The target is the HTH marR-type domain-containing protein from Agathobacter.

Target sequence: MNEKQEGESHMFICKSDERDRMKSGNLFFQAWREQNEIVRKKHNLKKVEAQILGYLYFANPGETRGTDICKYLQMNKAMVSKTLDALEKRGLVEYQADENDRRFVHYYLADAAKPLCDDWNEIWNHAKSELFHGIPAEQVNIFLQVSRKMYENLIALSFDNQNQEKGKEM

Starting minibinder sequence: SLSDFLSKILKMLISASKNGKSPKAAIMVAIFALLDYTAEIIDELEDDDDDDDDDREEKEEEIEAAFLLVLFLMASLDYPKQ

In silico complex, binder last:
Amino acid sequence: MNEKQEGESHMFICKSDERDRMKSGNLFFQAWREQNEIVRKKHNLKKVEAQILGYLYFANPGETRGTDICKYLQMNKAMVSKTLDALEKRGLVEYQADENDRRFVHYYLADAAKPLCDDWNEIWNHAKSELFHGIPAEQVNIFLQVSRKMYENLIALSFDNQNQEKGKEM
Amino acid sequence: SLSDFLSKILKMLISASKNGKSPKAAIMVAIFALLDYTAEIIDELEDDDDDDDDDREEKEEEIEAAFLLVLFLMASLDYPKQ
Repeated sequence: MNEKQEGESHMFICKSDERDRMKSGNLFFQAWREQNEIVRKKHNLKKVEAQILGYLYFANPGETRGTDICKYLQMNKAMVSKTLDALEKRGLVEYQADENDRRFVHYYLADAAKPLCDDWNEIWNHAKSELFHGIPAEQVNIFLQVSRKMYENLIALSFDNQNQEKGKEM
Repeated sequence: SLSDFLSKILKMLISASKNGKSPKAAIMVAIFALLDYTAEIIDELEDDDDDDDDDREEKEEEIEAAFLLVLFLMASLDYPKQ
């Protein structure tokens, strides 16, 4: 009994290091996911409603048409339209007609959504604080800049491959 | 599978990119989609008592890879400061 458990513990030393890394990452992201669920339920939001509001929270101006929401969230047009209508009736979303093309409207968060956005920002800042704990701010800023440039390079490489594949099809 | 899911995410990020930059909203969508996907794998690990050790290790490696990708995407994202 004890000898078998000790043998398994010794065998798990190398694999427990991998399991410890997986456990820590899993627990961190599970906790963050649970915090997002607490916020969603606190604000009486369906999952799809929270997804659309979250999109609008991070969207740049000019990326807030219904078609943009469908594209980025990979949702069909009927679901996005129905959800935006419900959010508007709750006073959480507003819209304005496009200046140049009245077939399009731009959606944005209403002032009533500020408490939700504050809750989301708090969760996000807490998560970042945990991840970067003990790292000087200068090093964090360098890491963020490098990561951003690496990401841009990867996207540029993928775009070049798409152009080469199109040329071959011609 | 994780590979098929990642293909969808990458296609969305590439199609949303302009001048090699992806919108913050697209990156956030990718992060939450990855977290939802890992939740499904974690539920499979907890519900499946008859997985052998190789299948279990493979799923655990997928979860770790997805979490590392989430960390990379979080690092690529500028937070709104206003």

All structures and binding effects described here are computed predictions, not experimental findings.

## Round 1: Two hydrophobic residues in helix 2

F32S/L35E replaced binder F32, which lay against target N36, and binder L35, which touched target F29 and W32. The pair was predicted to destabilize the complex and was dropped. No reliable pose emerged, but polar side chains plausibly suited this partly aromatic surface poorly.

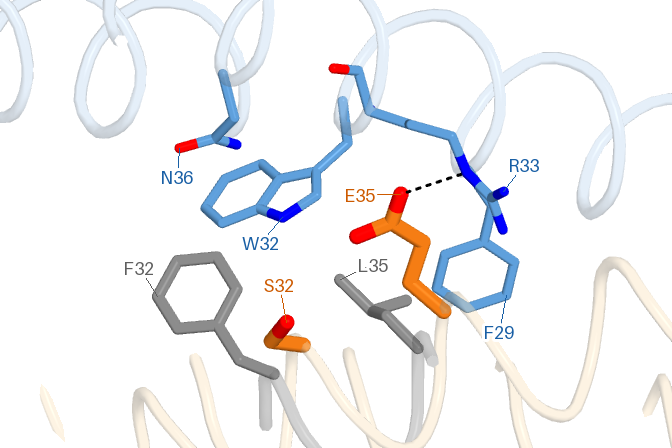
F32S/L35E near target F29, W32, R33 and N36, with old side chains gray, new ones orange and target residues blue. These views use one predicted model apiece and draw its polar contacts as dashes; the discussion ignores those that don't recur across predictions.

## Round 2: Around target F29

L35A/F67Q shortened the same leucine and replaced binder F67, which covered target G25, N26 and F29. The swaps were predicted to be tolerated, without benefit, so the starting sequence remained the working design. Binder A35 only grazed target R33, while the glutamine still met target G25 and F29. Neither large side chain appeared essential.

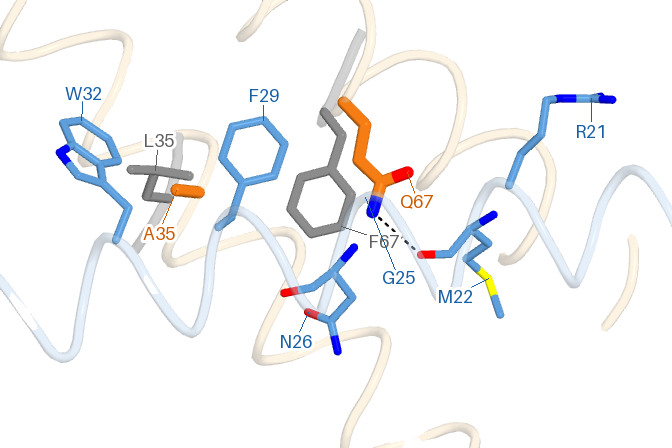
L35A/F67Q with target G25, N26, F29 and W32.

## Round 3: Binder positions 42 and 74

Before I42L/M74H, the isoleucine touched target N26 and the methionine sat among target W32, W124 and L131. The variant was expected to be a weaker binder and was set aside. Its pose was uncertain. A polar histidine in hydrophobic surroundings was a possible cause, though neither swap was tested alone.

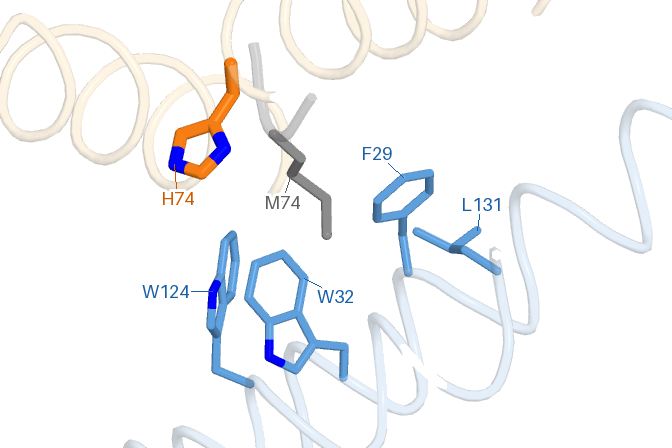
M74H laid onto the earlier pose, beside target F29, W32, W124 and L131.

## Round 4: A valine and a proline

K24V/F67P changed a lysine that skimmed target F58 and the phenylalanine over target G25, N26 and F29. Predicted stability was essentially unchanged, and neither swap was kept. The valine settled against target F58, and the proline retained target N26 and F29. Binder E64 lost its salt bridge to target R21, so gains and losses may have cancelled.

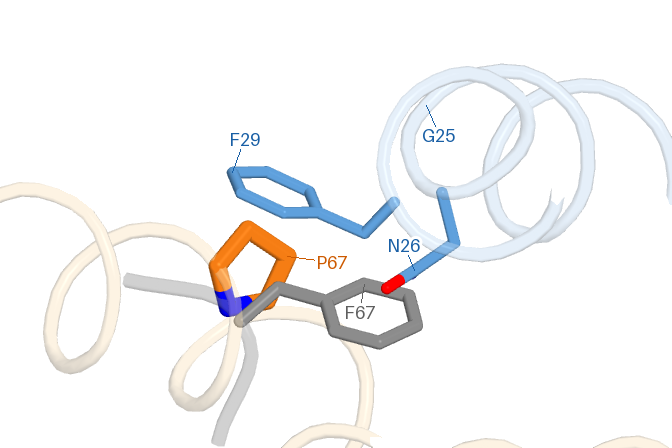
F67P beside target G25, N26 and F29.

## Round 5: Facing two target arginines

A39Y/D78E altered a helix 2 alanine that scarcely reached target R33 and a loop aspartate salt-bridged to target R148. This pair was predicted to stabilize the complex and entered the working design. The tyrosine lay against target R33, the glutamate contacted target R148 without the bridge, and binder K21 and S22 gained hydrogen bonds to target N60. An aromatic ring offers arginine a broad surface, which may have helped, but the swaps were not separated.

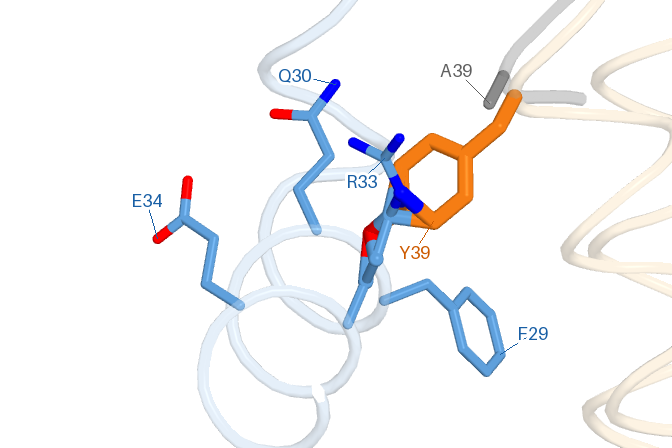
A39Y with target F29, Q30, R33 and E34.

## Round 6: The edge of the interface

E46D/L73M involved a glutamate with no lasting target contact and a leucine that brushed target Y151. The combination was predicted to be damaging and was discarded. Neither new residue held a steady contact, and the binder loop lost both hydrogen bonds to target N60. The effect was probably indirect, perhaps reflecting aspartate's lower helix propensity.

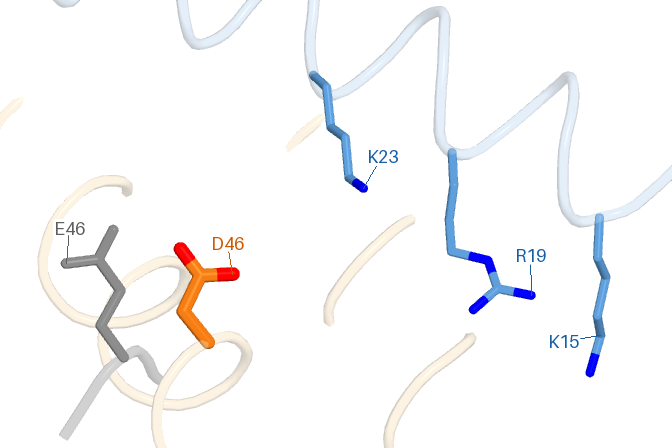
E46D with target K15, R19 and K23.

## Round 7: Aromatics near the C-terminus

In F72L/Y79F, the old phenylalanine touched target M150, Y151 and L154, whereas the tyrosine had no consistent partner. The pair was predicted to be tolerated but was not adopted. The leucine met target S147, and binder F79 reached target Y57, F58, W120, N121 and W124. Packing gained at one site may have offset packing lost at the other.

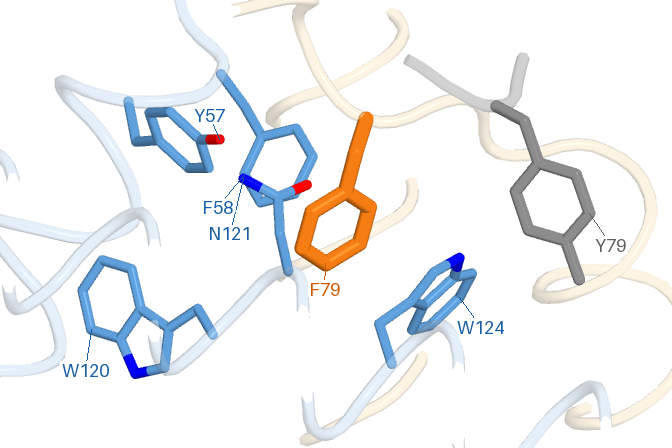
Y79F among target Y57, F58, W120, N121 and W124, with the old binder laid onto the new pose.

## Round 8: Binder positions 22 and 28

S22N/M28F replaced a loop serine hydrogen-bonded to the backbone of target N60 and a helix 2 methionine resting on target F58. A weaker binder was expected, so the working design stood. The phenylalanine added target G54. The asparagine had a backbone hydrogen bond to target N60, but binder K21 lost its own, suggesting a disturbed loop.

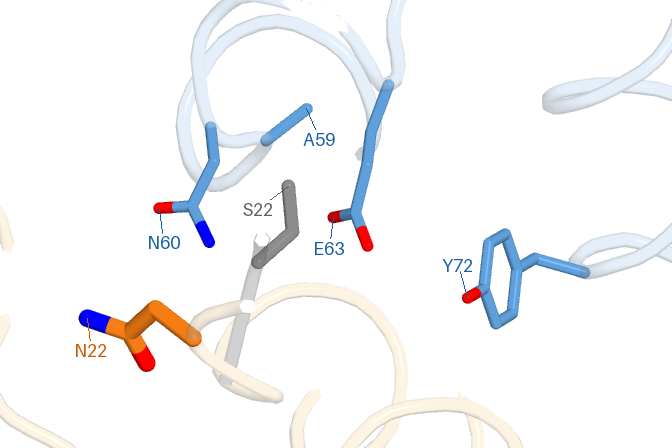
S22N near target A59, N60, E63 and Y72.

## Round 9: Binder positions 21 and 28

K21R/M28F paired the same methionine swap with replacement of the lysine that bonded to target N60 and touched target E63. It was predicted to destabilize the complex severely and was rejected. The phenylalanine contacted target G54, Y55 and F58. The arginine's backbone bond went to target E63, and it formed a salt bridge with target D68 while approaching positively charged target K71. Repulsion and loop rearrangement may have outweighed the added contacts.

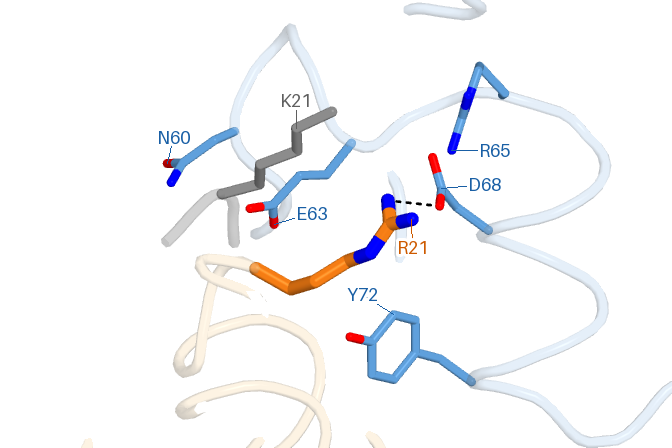
K21R with target N60, E63, R65, D68 and Y72.

## Round 10: Smaller side chains in helix 2

M28A/Y39Q trimmed the methionine on target F58 and the tyrosine on target R33. These swaps were predicted to be damaging and were left behind. Both new residues kept those partners, but the binder loop's bonds to target N60 disappeared. Smaller side chains may have supported the pose less well.

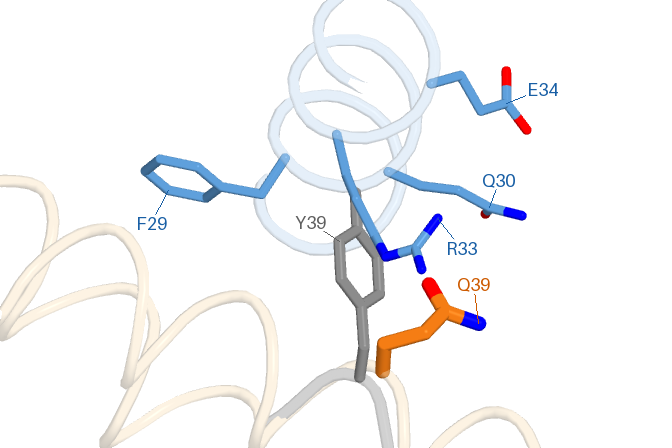
Y39Q beside target F29, Q30, R33 and E34.

## Round 11: Binder positions 28 and 76

M28F/S76N changed the methionine on target F58 together with a helix 3 serine on target Y151. The result was expected to be a stronger binder and became the working design. Binder F28 spanned target G54, Y55, F58 and W124, the asparagine stayed on target Y151, and binder M74 and L77 gained backbone hydrogen bonds to target K128. The ring probably suited this aromatic pocket, which would implicate the loop swaps in rounds 8 and 9, although S76N may have contributed here.

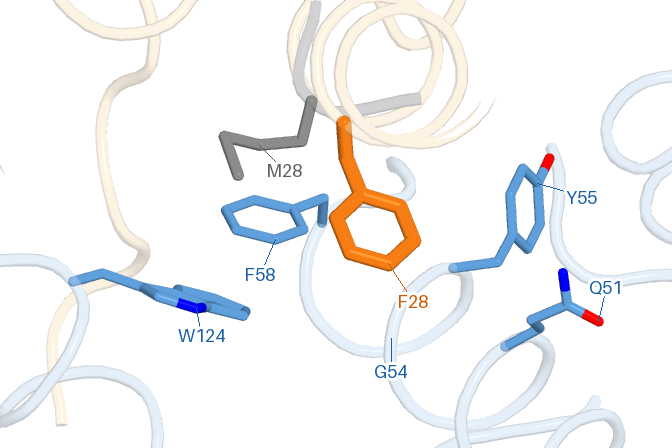
M28F among target Q51, G54, Y55, F58 and W124.

## Round 12: Binder positions 18 and 39

K18R/Y39Q replaced a lysine on target F159 and the tyrosine, which by now touched target F29, Q30 and R33 and hydrogen-bonded to target N26 and Q30. The swaps were predicted to be tolerated, leaving the working design unchanged. The arginine bonded to target Q162 but neared like-charged target K166, while the glutamine kept only target R33. The new bond may have compensated for lost contacts.

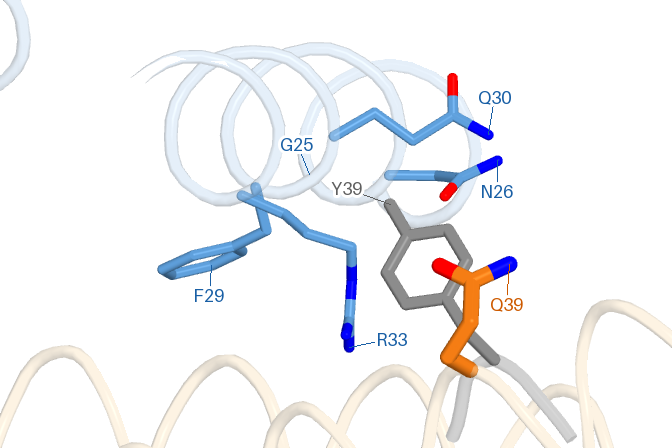
Y39Q with target G25, N26, F29, Q30 and R33.

## Round 13: Both ends of helix 3

E57M/N76T exchanged a glutamate that grazed target K15 and the asparagine on target Y151. The pair was predicted to destabilize the complex and was not retained. The methionine found no steady partner, and the threonine touched target S147, R148 and Y151. Those local contacts did not explain the decline, though binder F28's separation from target W124 may have mattered.

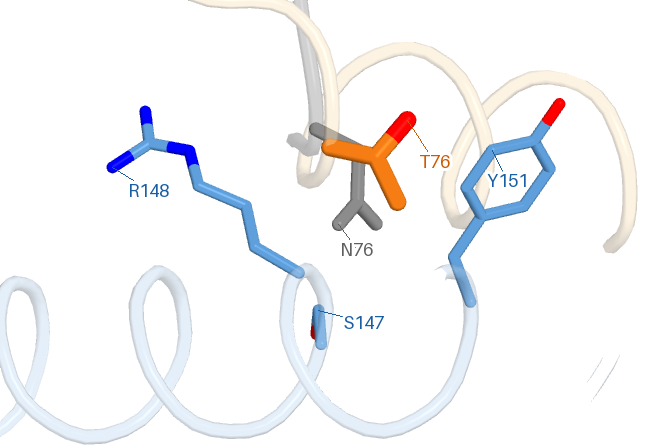
N76T beside target S147, R148 and Y151.

## Round 14: Binder positions 67 and 75

F67Q/A75F removed the ring over target G25, N26 and F29 and enlarged an alanine facing target F143. This was predicted to be advantageous, and both swaps were carried forward. The glutamine retained target F29, while binder F75 reached target L131, F132, F143 and L144. Filling that hydrophobic pocket was the likeliest benefit, since F67Q had been part of a neutral pair in round 2, but A75F was never isolated.

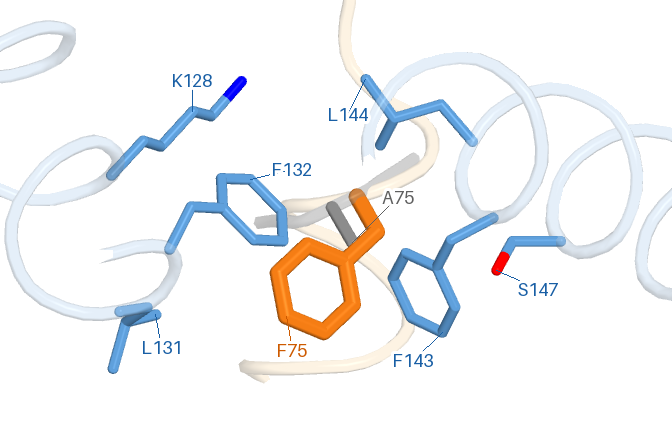
A75F with target K128, L131, F132, F143, L144 and S147.

## Round 15: Adjacent leucines

K24L/A25L replaced a lysine lying on target F58 and an alanine tucked against target Y55, F58 and A59. A much weaker binder was expected, and the working design stayed. Binder L24 only skimmed target F58 and R148, while binder L25 extended to target E63 and Y72. Helix 1 lost contacts with target Y72 and I155, suggesting that added bulk displaced it.

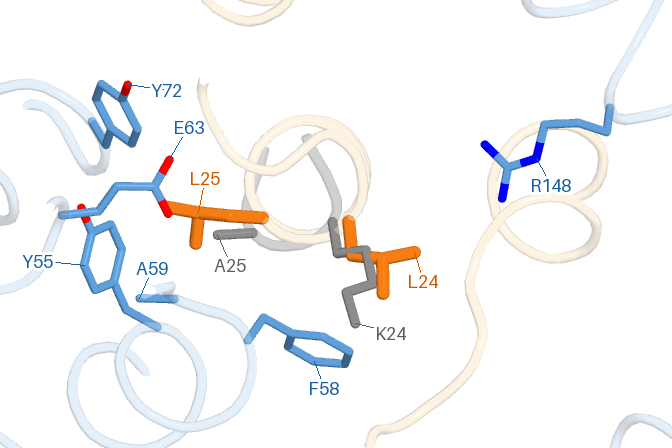
K24L/A25L near target Y55, F58, A59, E63, Y72 and R148.

## Round 16: Binder positions 28 and 70

F28M/V70Q changed the ring against target G54, Y55, F58 and W124 and a valine on target F29. The combination was predicted to be highly damaging and was dropped. The methionine did not reach target W124, and the glutamine put a polar group against target F29. Either could have eroded hydrophobic packing.

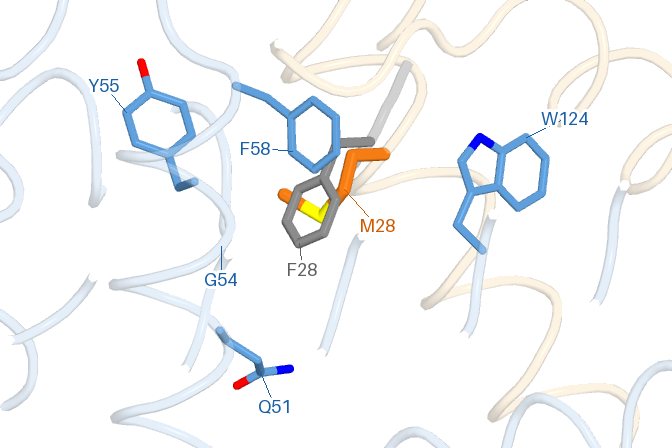
F28M among target Q51, G54, Y55, F58 and W124.

## Round 17: Binder positions 60 and 67

E60N/Q67F altered a glutamate in glancing contact with target S24 and the glutamine on target F29. It was predicted to destabilize the complex and was not adopted. The asparagine met target M22, and the restored ring regained target G25 and N26. Binder S17 and K18 lost target I155, however, and binder F32 lost target W124, so local gains may have cost packing elsewhere.

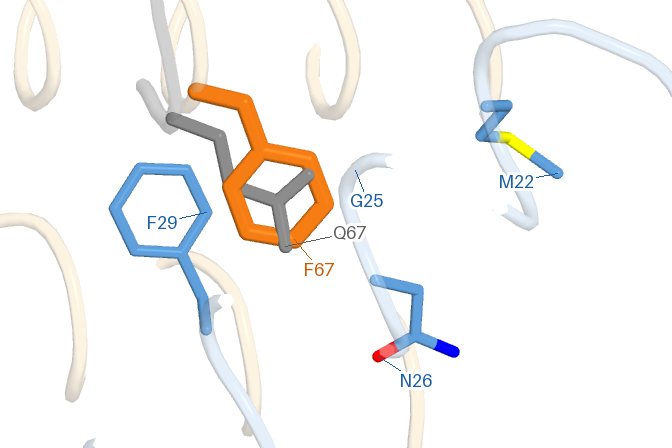
Q67F beside target M22, G25, N26 and F29.

## The resulting design

The best design came from round 14 and carried M28F/A39Y/F67Q/A75F/S76N/D78E. It was expected to be a much stronger binder than the starting sequence, and its interface was modelled with confidence.

Final sequence: SLSDFLSKILKMLISASKNGKSPKAAIFVAIFALLDYTYEIIDELEDDDDDDDDDREEKEEEIEAAQLLVLFLMFNLEYPKQ

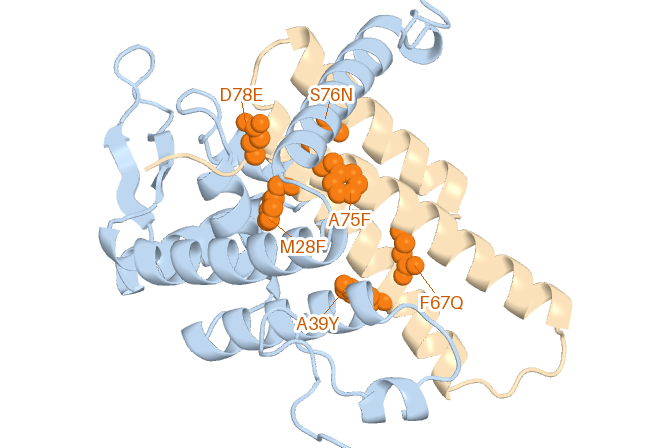
The final complex, with the target pale blue, the binder pale orange and side chains that differ from the start as orange spheres.

## What the predictions favored

The predictions favored aromatic side chains in two hydrophobic pockets: binder F28 against target G54, Y55, F58 and W124, and binder F75 against target L131, F132, F143 and L144. Nonpolar binder F32, L35, V70 and M74 covered the patch around target F29 and W32, while glutamine sufficed at binder position 67.

Around this core, the preferred design placed binder Y39 on target R33, binder N76 and E78 at target R148, and binder K21 and S22 within hydrogen-bonding reach of target N60. Because every swap came in a pair, these individual preferences remain inferences.

The predictions argued against enlarging binder loop residues 21 and 22, placing leucines together at 24 and 25, or introducing polar side chains at 32, 70 and 74. Extra local contacts often brought no predicted benefit when the loop's hydrogen bonds or helix 1's packing were lost in exchange.